Substitutions in a helical minibinder against the UPF0235 protein A2912_02605

The target is A2912_02605, a small bacterial protein of the UPF0235 family. The site is a surface of β-strands and adjoining loops, where lysines surround a few hydrophobic side chains. All structures and binding effects described here come from computation, not measurement.

Target sequence: MDILVKVIPRSSKTEIIEQKENFLKIHLKAAPEKGKANRELINFLANHFKVAKSQIEILKGLTSKNKMIRLIKNQ

Starting binder, 83 residues: GGPPLPEAEARDLGGLLEEASRFLERPEPSDENRRFIAELVGAFERAVEELPAEEARREIERVYDRLFDRILEVLEEAERRRQ

Computed backbone of the complex, before any changes:
């Protein structure tokens, strides 16, 4: 399942602001520095979807606030 | 002045634009959305081709802001119809 995500970094709270079919807008507390924001995003999504972190992949937009995320689901 | 946007970054952001634009084909393609996508692709390509990296990134963010606003409108309408 592929999800379009817009990240807003340096927020006071990590939370989903907007959720539609295959679309998320997310506040992240992490600074936009590469690596930190991406790790926080993966952790948050894994918890939200109740999956392992290895099931969350950033397909595109690695260095961008706009990302395509793949949620790898088992059967 | 300044170096151009790295080719790998441009390919990544271009691929993202292509994938994200498919949200505007839901529930079905429209001429209005097709023209909108073409305009955004054109702006993206010009930014990559003509601007140094930092300016290109700013213009690409503007392209994505416009795209995401339109996608949200389409998804909100689709959600409202299902309810």
């Amino acid at each position: 399942m592929d999800i379009l995500v817009k990240v807003i970094p340096r927020s006071s709270k990590t939370e989903i602001i907007e959720q539609k079919e295959n679309f998320l807008k997310i506040h992240l507390k992490a600074a936009p520095e590469k690596g930190k924001a991406n790790r926080e995003l993966i952790n948050f999504l894994a918890n939200h979807f109740k999956v392992a972190k290895s099931q969350i992949e950033i397909l595109k937009g690695l260095t961008s606030k706009n990302k395509m995320i793949r949620l790898i689901k088992n059967q | 002045g300044g170096p151009p946007l790295p080719e790998a970054e441009a390919r990544d952001l271009g691929g993202l634009l292509e994938e994200a634009s498919r949200f505007l084909e839901r529930p079905e393609p429209s001429d209005e959305n097709r023209r909108f996508i073409a305009e955004l692709v054109g702006a993206f390509e010009r930014a990559v081709e003509e601007l140094p990296a930092e300016e290109a990134r700013r213009e690409i963010e503007r392209v994505y802001d416009r795209l995401f606003d339109r996608i949200l409108e389409v998804l909100e309408e689709a959600e409202r119809r299902r309810q």

The binder presents its first and third helices. From helix 1, Asp12 meets the target's Gly61–Leu62 loop, and Leu16 and Phe23 lie against the sheet. From helix 3, Phe68, Ile71, Leu72 and Leu75 gather around the target's own Phe23, while Asp65 and Glu79 pair with target Lys6 and Lys20. Each candidate is built from and compared with the parent sequence, the best design up to that point.

1. p.Glu28Asp renders the binder far less potent in the prediction, with no reliable placement on the target. Binder Glu28 sits in a loop and has no persistent target contact, so the contacts do not explain the loss. The parent sequence stays.

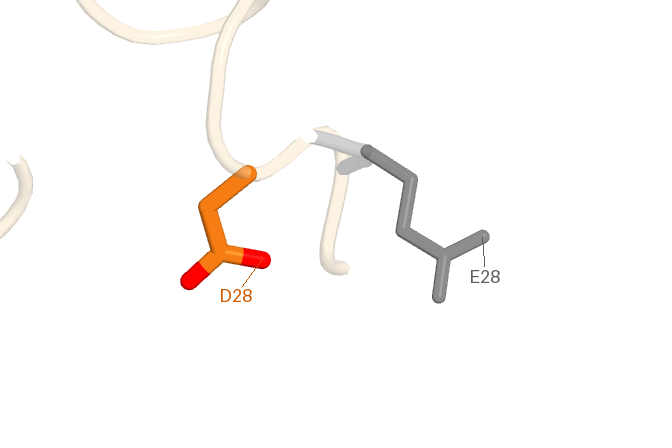
The binder's p.Glu28Asp site, with the old side chain gray and the new one orange; target residues, blue in these close-ups, are too distant to appear here. Here and below, any dashes link polar atoms that lie close in one sampled model; only those that persist from model to model count as bonds in the text.

2. For p.Arg26Glu/p.Phe36Leu/p.Glu45Ile, the call is that predicted binding is sharply down. Arg26, on helix 1, only grazes target Glu21 and Asn22, and the two helix 2 positions stay clear of the target. The candidate has no trustworthy pose and is dropped. An acid near Glu21 or altered packing within the binder could be responsible, but the three effects cannot be separated.

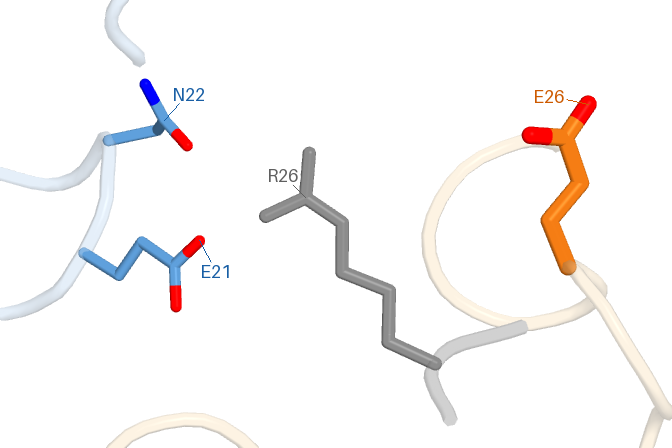
p.Arg26Glu laid onto the parent's pose, beside target Glu21 and Asn22.

3. Per the model, p.Asp12Asn moves binding steeply downward. Asp12 rests against target Lys60 and hydrogen-bonds to the backbone of Gly61 and Leu62. Asn12 bonds to the Lys60 backbone instead, and the pose shifts: binder Leu16 leaves Lys60, Asn66 and Lys67 for Leu59, and binder Glu19 approaches the like-charged target Asp2. A carboxylate offers two acceptor oxygens where an amide offers one, which probably helps it hold this loop in register. Asp12 is retained.

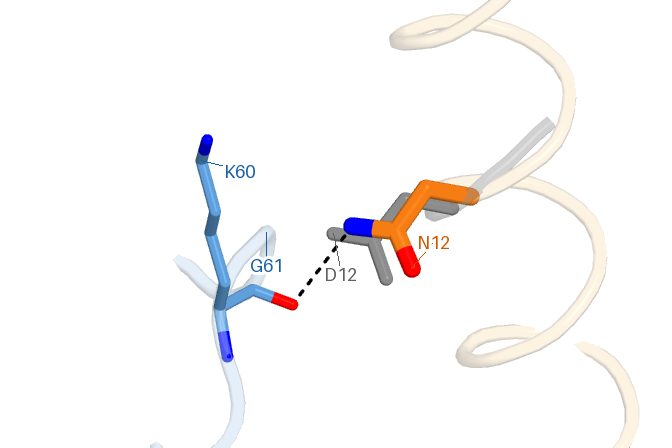
p.Asp12Asn with target Lys60 and Gly61, the old binder laid onto the new pose.

4. With p.Leu16Tyr/p.Ala20Trp/p.Phe68Tyr, predicted binding drops heavily. All three positions are central in the parent: Leu16 contacts target Lys60, Asn66, Lys67 and Met68, Ala20 touches Leu4, and Phe68 covers Leu4, Lys6, Phe23 and Asn66. No credible complex forms. Enlarging all three plausibly overfills the interface, though no single substitution can be blamed, and none is kept.

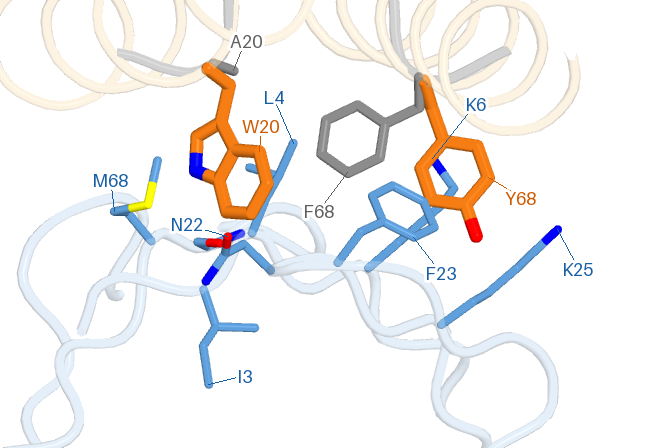
p.Phe68Tyr and p.Ala20Trp laid onto the parent's pose, among target residues including Leu4, Lys6, Phe23 and Met68.

5. p.Leu72Phe makes the binder less potent in the model. Leu72, on helix 3, lies against target Glu18 and Lys20. Phenylalanine keeps both and adds target Phe23, so a contact is gained without benefit. The rigid ring may fit between these side chains less comfortably than leucine, which stays.

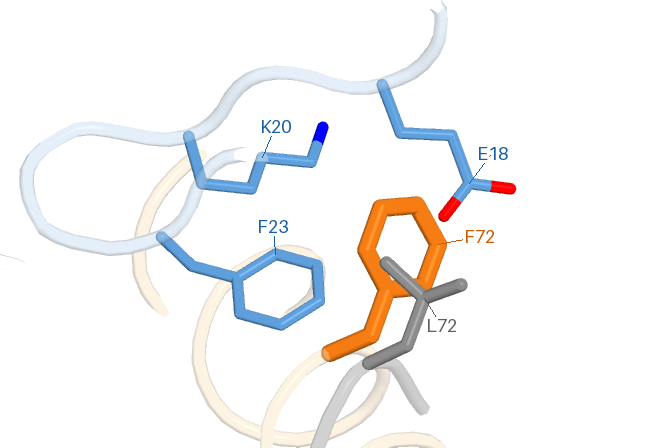
p.Leu72Phe beside target Glu18, Lys20 and Phe23.

6. The call on p.Phe23Glu/p.Tyr64His/p.Arg82Leu is a large fall in predicted binding. In the parent, binder Phe23 covers target Leu4 and Asn22, Tyr64 leans on Asn66, and Arg82 just brushes Glu21. The candidate cannot be placed with confidence and is discarded. Putting a charge against hydrophobic Leu4 is a likely liability, although it is not tested alone.

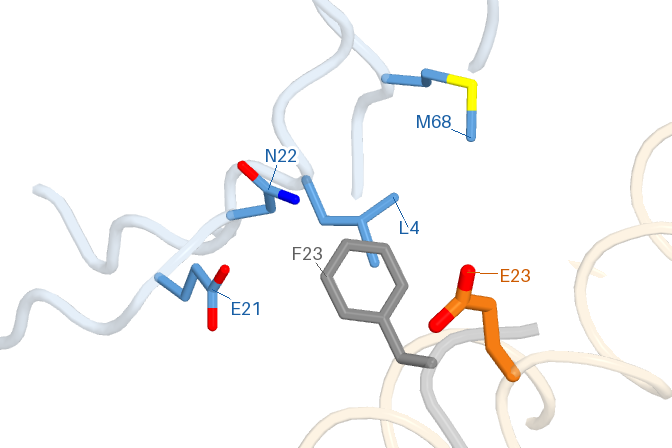
p.Phe23Glu near target Leu4, Glu21, Asn22 and Met68.

7. After p.Asp12Met/p.Leu72Ile/p.Glu79Trp, modelled binding moves far downward, again without a dependable pose. Methionine cannot reproduce the hydrogen bonds from Asp12 to the target loop, tryptophan cannot replace the Glu79 salt bridge to target Lys20, and isoleucine reshapes the side chain facing Glu18 and Lys20. Any of these could contribute, and the parent sequence stands.

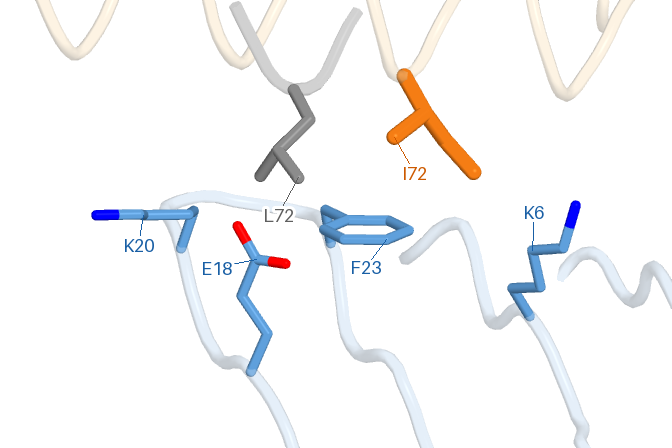
p.Leu72Ile with target Lys6, Glu18, Lys20 and Phe23.

8. With p.Glu18Ala/p.Pro27Val/p.Glu76Arg, predicted binding goes up. Binder positions 18 and 27, on helix 1, make no lasting target contact before or after. On helix 3, Glu76 sits close to the like-charged target Glu18, and Arg76 turns that pairing into a salt bridge, albeit near target Lys25. Binder Glu9, Glu19 and Glu61 also pick up target Thr63, Met68 and Ser64, respectively, while Leu72 loses Lys20. The charge reversal is the most obvious explanation, but it is not isolated. This candidate, with all three substitutions, becomes the parent sequence.

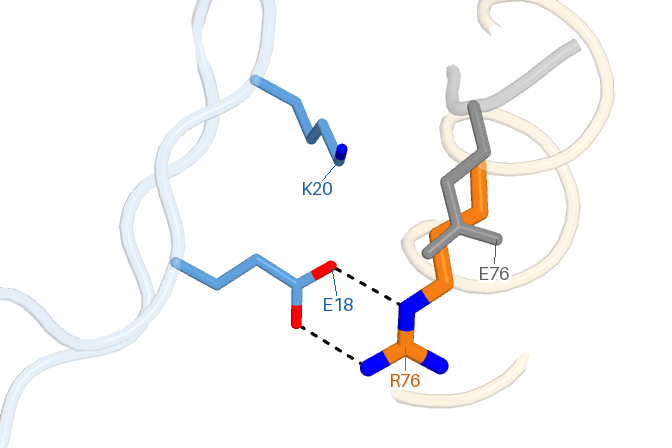
p.Glu76Arg beside target Glu18 and Lys20.

9. p.Ile71Met leaves the binder much less potent by prediction. Ile71, on helix 3, sits against target Phe23. Methionine keeps that contact and reaches Leu4 too, so the contacts alone do not account for the drop. A compact, branched side chain may simply seat better here than a long, flexible one. Ile71 stays.

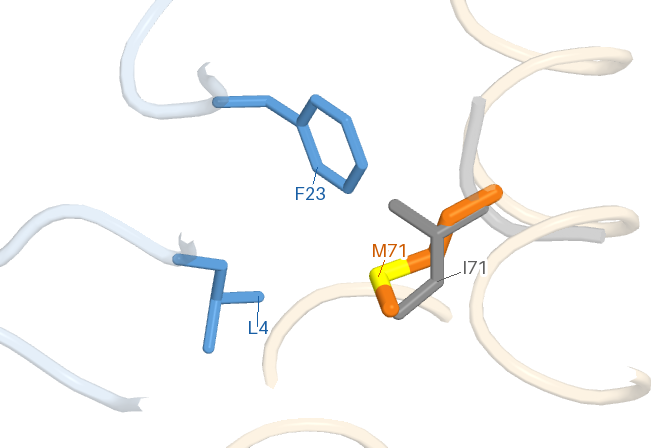
p.Ile71Met against target Leu4 and Phe23.

10. For p.Glu54Asp, the computed call is that binding is flat. Neither acid at this helix 3 position engages the target, and although binder Leu72 regains target Lys20, no advantage follows. The substitution is not carried forward.

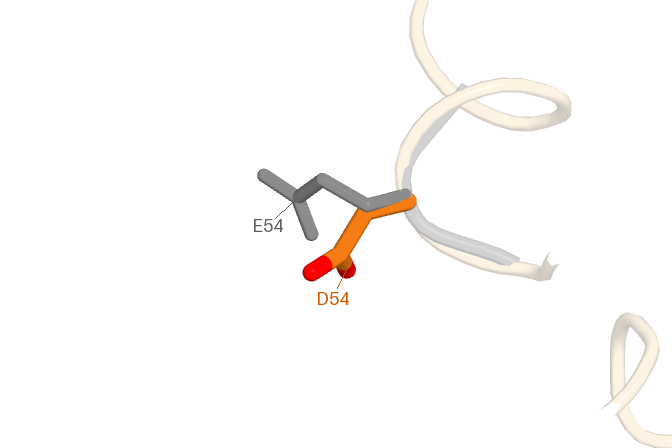
The p.Glu54Asp site, with no target residue near enough to be drawn.

11. In the model, p.Gly14Phe/p.Gly15Glu/p.Arg76Lys shifts binding downward. Position 14 stays out of contact. Gly15 scarcely reaches target Lys60, whereas Glu15 lies against it and forms a salt bridge. Lys76 preserves the bridge to target Glu18 and avoids the close approach to Lys25. These contacts look favorable and leave the decline unexplained, so the parent is kept with no single culprit identified.

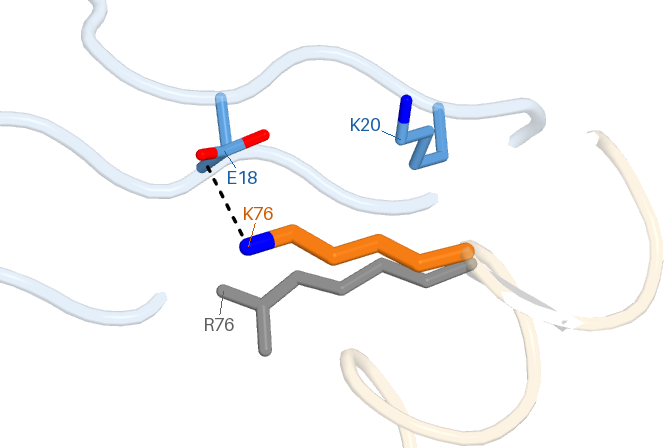
p.Arg76Lys with target Glu18 and Lys20.

12. With p.Asp12Gly, expected binding goes down. Glycine gives up both the contact with target Lys60 and the hydrogen bonds to Gly61 and Leu62. Binder Glu9 also lets go of Thr63, and Leu16 of Asn66, while Glu61 and Ile71 gain target Lys65 and Leu4. Together with the asparagine result, this suggests that the aspartate anchors helix 1 to the loop. It remains in place.

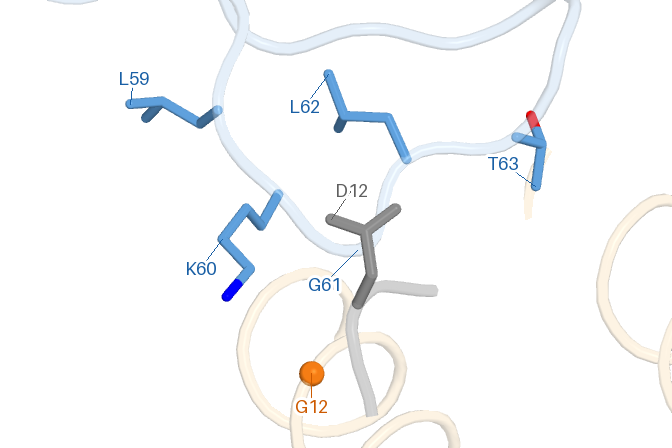
p.Asp12Gly beside the target segment from Leu59 to Thr63.

13. p.Tyr64Leu renders the binder far more potent in the prediction. Both side chains lie against target Asn66, and the new contact is elsewhere, between binder Glu61 and target Lys65. The smaller leucine may let this part of helix 3 settle closer to the target loop, although the contacts change little for so large a gain. This candidate is the new parent sequence.

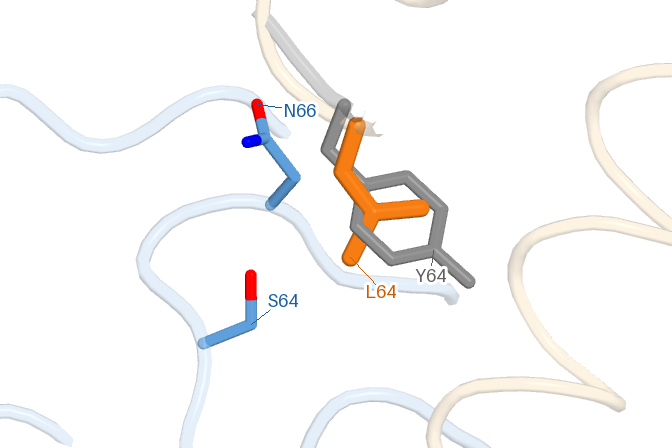
p.Tyr64Leu next to target Ser64 and Asn66.

14. The call for p.Ile71Trp is that predicted binding is down. Like methionine, tryptophan adds target Leu4 to the existing contact with target Phe23. The binder's own Phe23 meanwhile trades target Asn22 for Met68, suggesting some local rearrangement. Neither longer side chain matches isoleucine, which is retained.

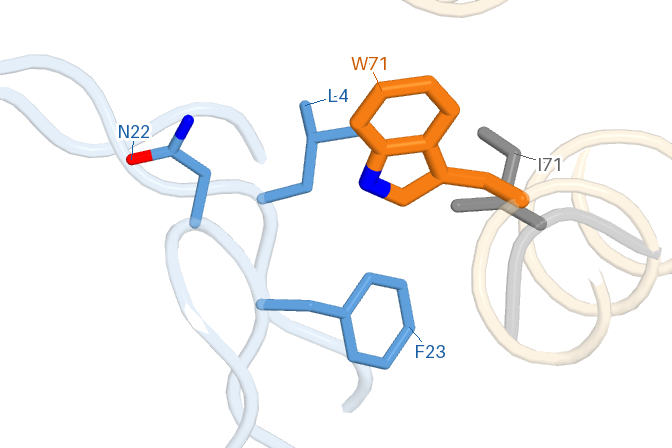
p.Ile71Trp with target Leu4, Asn22 and Phe23.

15. Per the model, p.Leu16Gln sends binding sharply downward. Leu16 nestles among target Lys60, Asn66, Lys67 and Met68. Glutamine keeps only Lys60 of these and turns toward Gly61, hydrogen-bonding to its backbone. That bond apparently cannot repay the lost packing against the strand, and Leu16 stays.

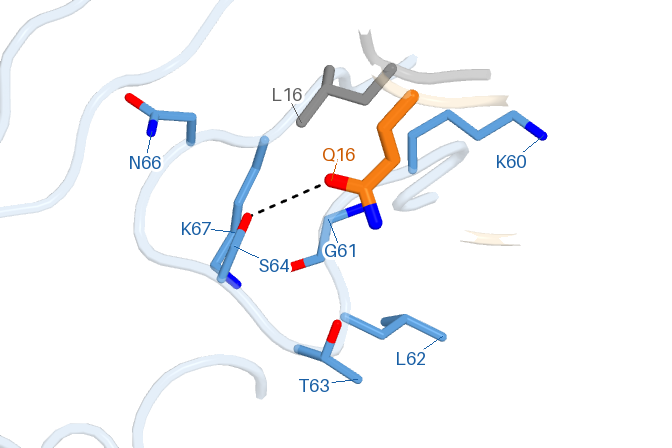
p.Leu16Gln among target residues including Lys60, Gly61, Asn66 and Lys67.

16. With p.Val63Ile, predicted binding stays put. Although it neighbors Leu64 on helix 3, position 63 does not engage the target with either side chain. The extra carbon appears tolerated but is not adopted.

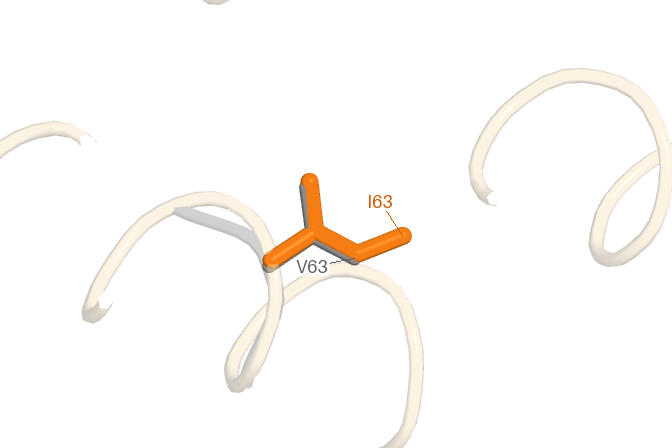
The p.Val63Ile site, where no target residue is close enough to show.

17. p.Leu72Lys makes the binder less potent, as modelled. In the current parent, Leu72 touches target Glu18, Lys20 and Phe23. Lysine loses Lys20 and brings a positive charge near target Lys25, while binder Arg76 moves away from Lys25 and loses its salt bridge to Glu18. A second cation seems to disturb the existing pairing. With phenylalanine also disfavored, a medium-sized aliphatic residue looks best suited, and Leu72 is kept.

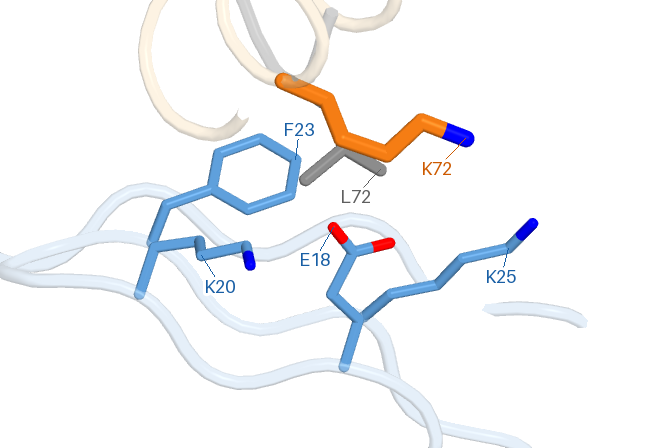
p.Leu72Lys with target Glu18, Lys20, Phe23 and Lys25.

18. For p.Leu13Val, the call is essentially unchanged predicted binding. Leu13, on helix 1, only skims target Gly61, Thr63 and Ser64, and valine skims Thr63 alone. Binder Glu19 gains target Lys60. So peripheral a position probably contributes little, and the parent sequence stands.

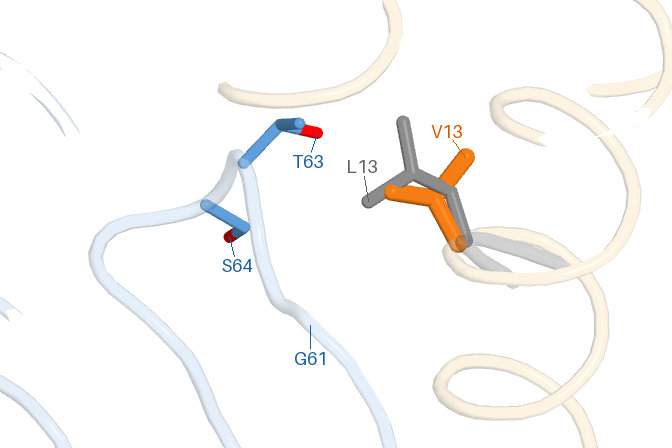
p.Leu13Val near target Gly61, Thr63 and Ser64.

19. After p.Leu13His/p.Leu16Asn/p.Leu72Phe, modelled binding moves far downward. His13 hydrogen-bonds to target Thr63, but binder Glu9 loses its hold there. Asn16 keeps Lys60 and bonds to the Asn66 backbone, giving up the leucine's packing with Asn66, Lys67 and Met68. Phe72 adds target Lys25 to its neighbors, and binder Phe68 loses target Val5. The losses at position 16 echo the glutamine result, and Phe72 was unfavorable alone, so both may contribute. The candidate is not kept.

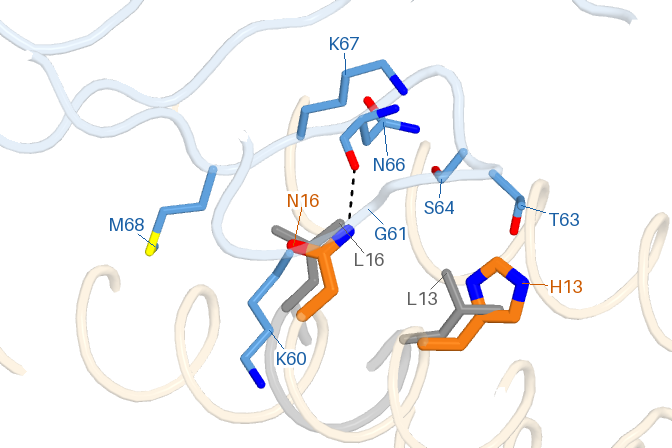
p.Leu16Asn and p.Leu13His among target residues including Lys60, Thr63, Asn66 and Met68.

The best design overall is candidate 13, carrying p.Glu18Ala/p.Pro27Val/p.Tyr64Leu/p.Glu76Arg. It is predicted to bind far better than the starting binder, with a confidently modelled interface.

Final sequence: GGPPLPEAEARDLGGLLAEASRFLERVEPSDENRRFIAELVGAFERAVEELPAEEARREIERVLDRLFDRILEVLREAERRRQ

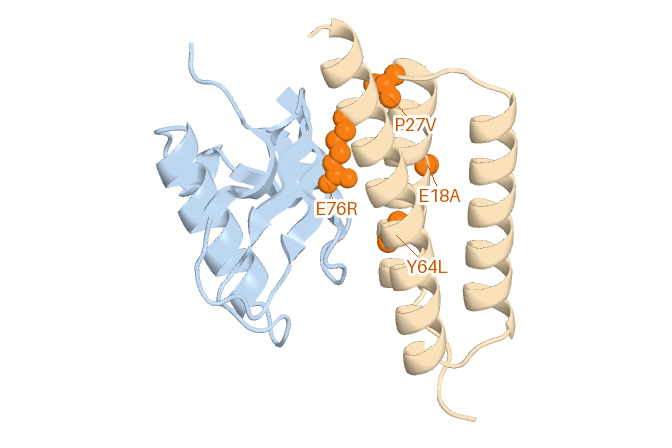
The whole final complex, with the target pale blue, the binder pale orange and side chains that differ from the start as orange spheres.

For this target, the predictions favor a closely fitted hydrophobic center with polar anchors around it. On helix 1, they favor aspartate at binder position 12 for the backbone of target Gly61 and Leu62, and leucine at 16 for the patch formed by Lys60, Asn66, Lys67 and Met68. On helix 3, they favor leucine over tyrosine at 64 beside target Asn66, and isoleucine at 71 and leucine at 72 against target Phe23. Binder Phe23, Phe68 and Leu75 complete the modelled cover over target Leu4 and Phe23, though none is varied alone.

At the rim, the final model matches charges: binder Asp65 and Asp69 with target Lys6, Glu79 with Lys20, and Arg76 with Glu18, this last pairing having arrived with two other substitutions. Binder Glu9 and Glu61 hydrogen-bond to the target's Thr63–Lys65 loop. Conservative changes at binder positions 13, 54 and 63 look neutral, yet aspartate at 28 is strongly disfavored despite lying outside the interface. The predictions argue against removing the carboxylate at 12, placing an amide at 16, lengthening the side chain at 71, or putting a ring or a positive charge at 72, even when the change adds a contact.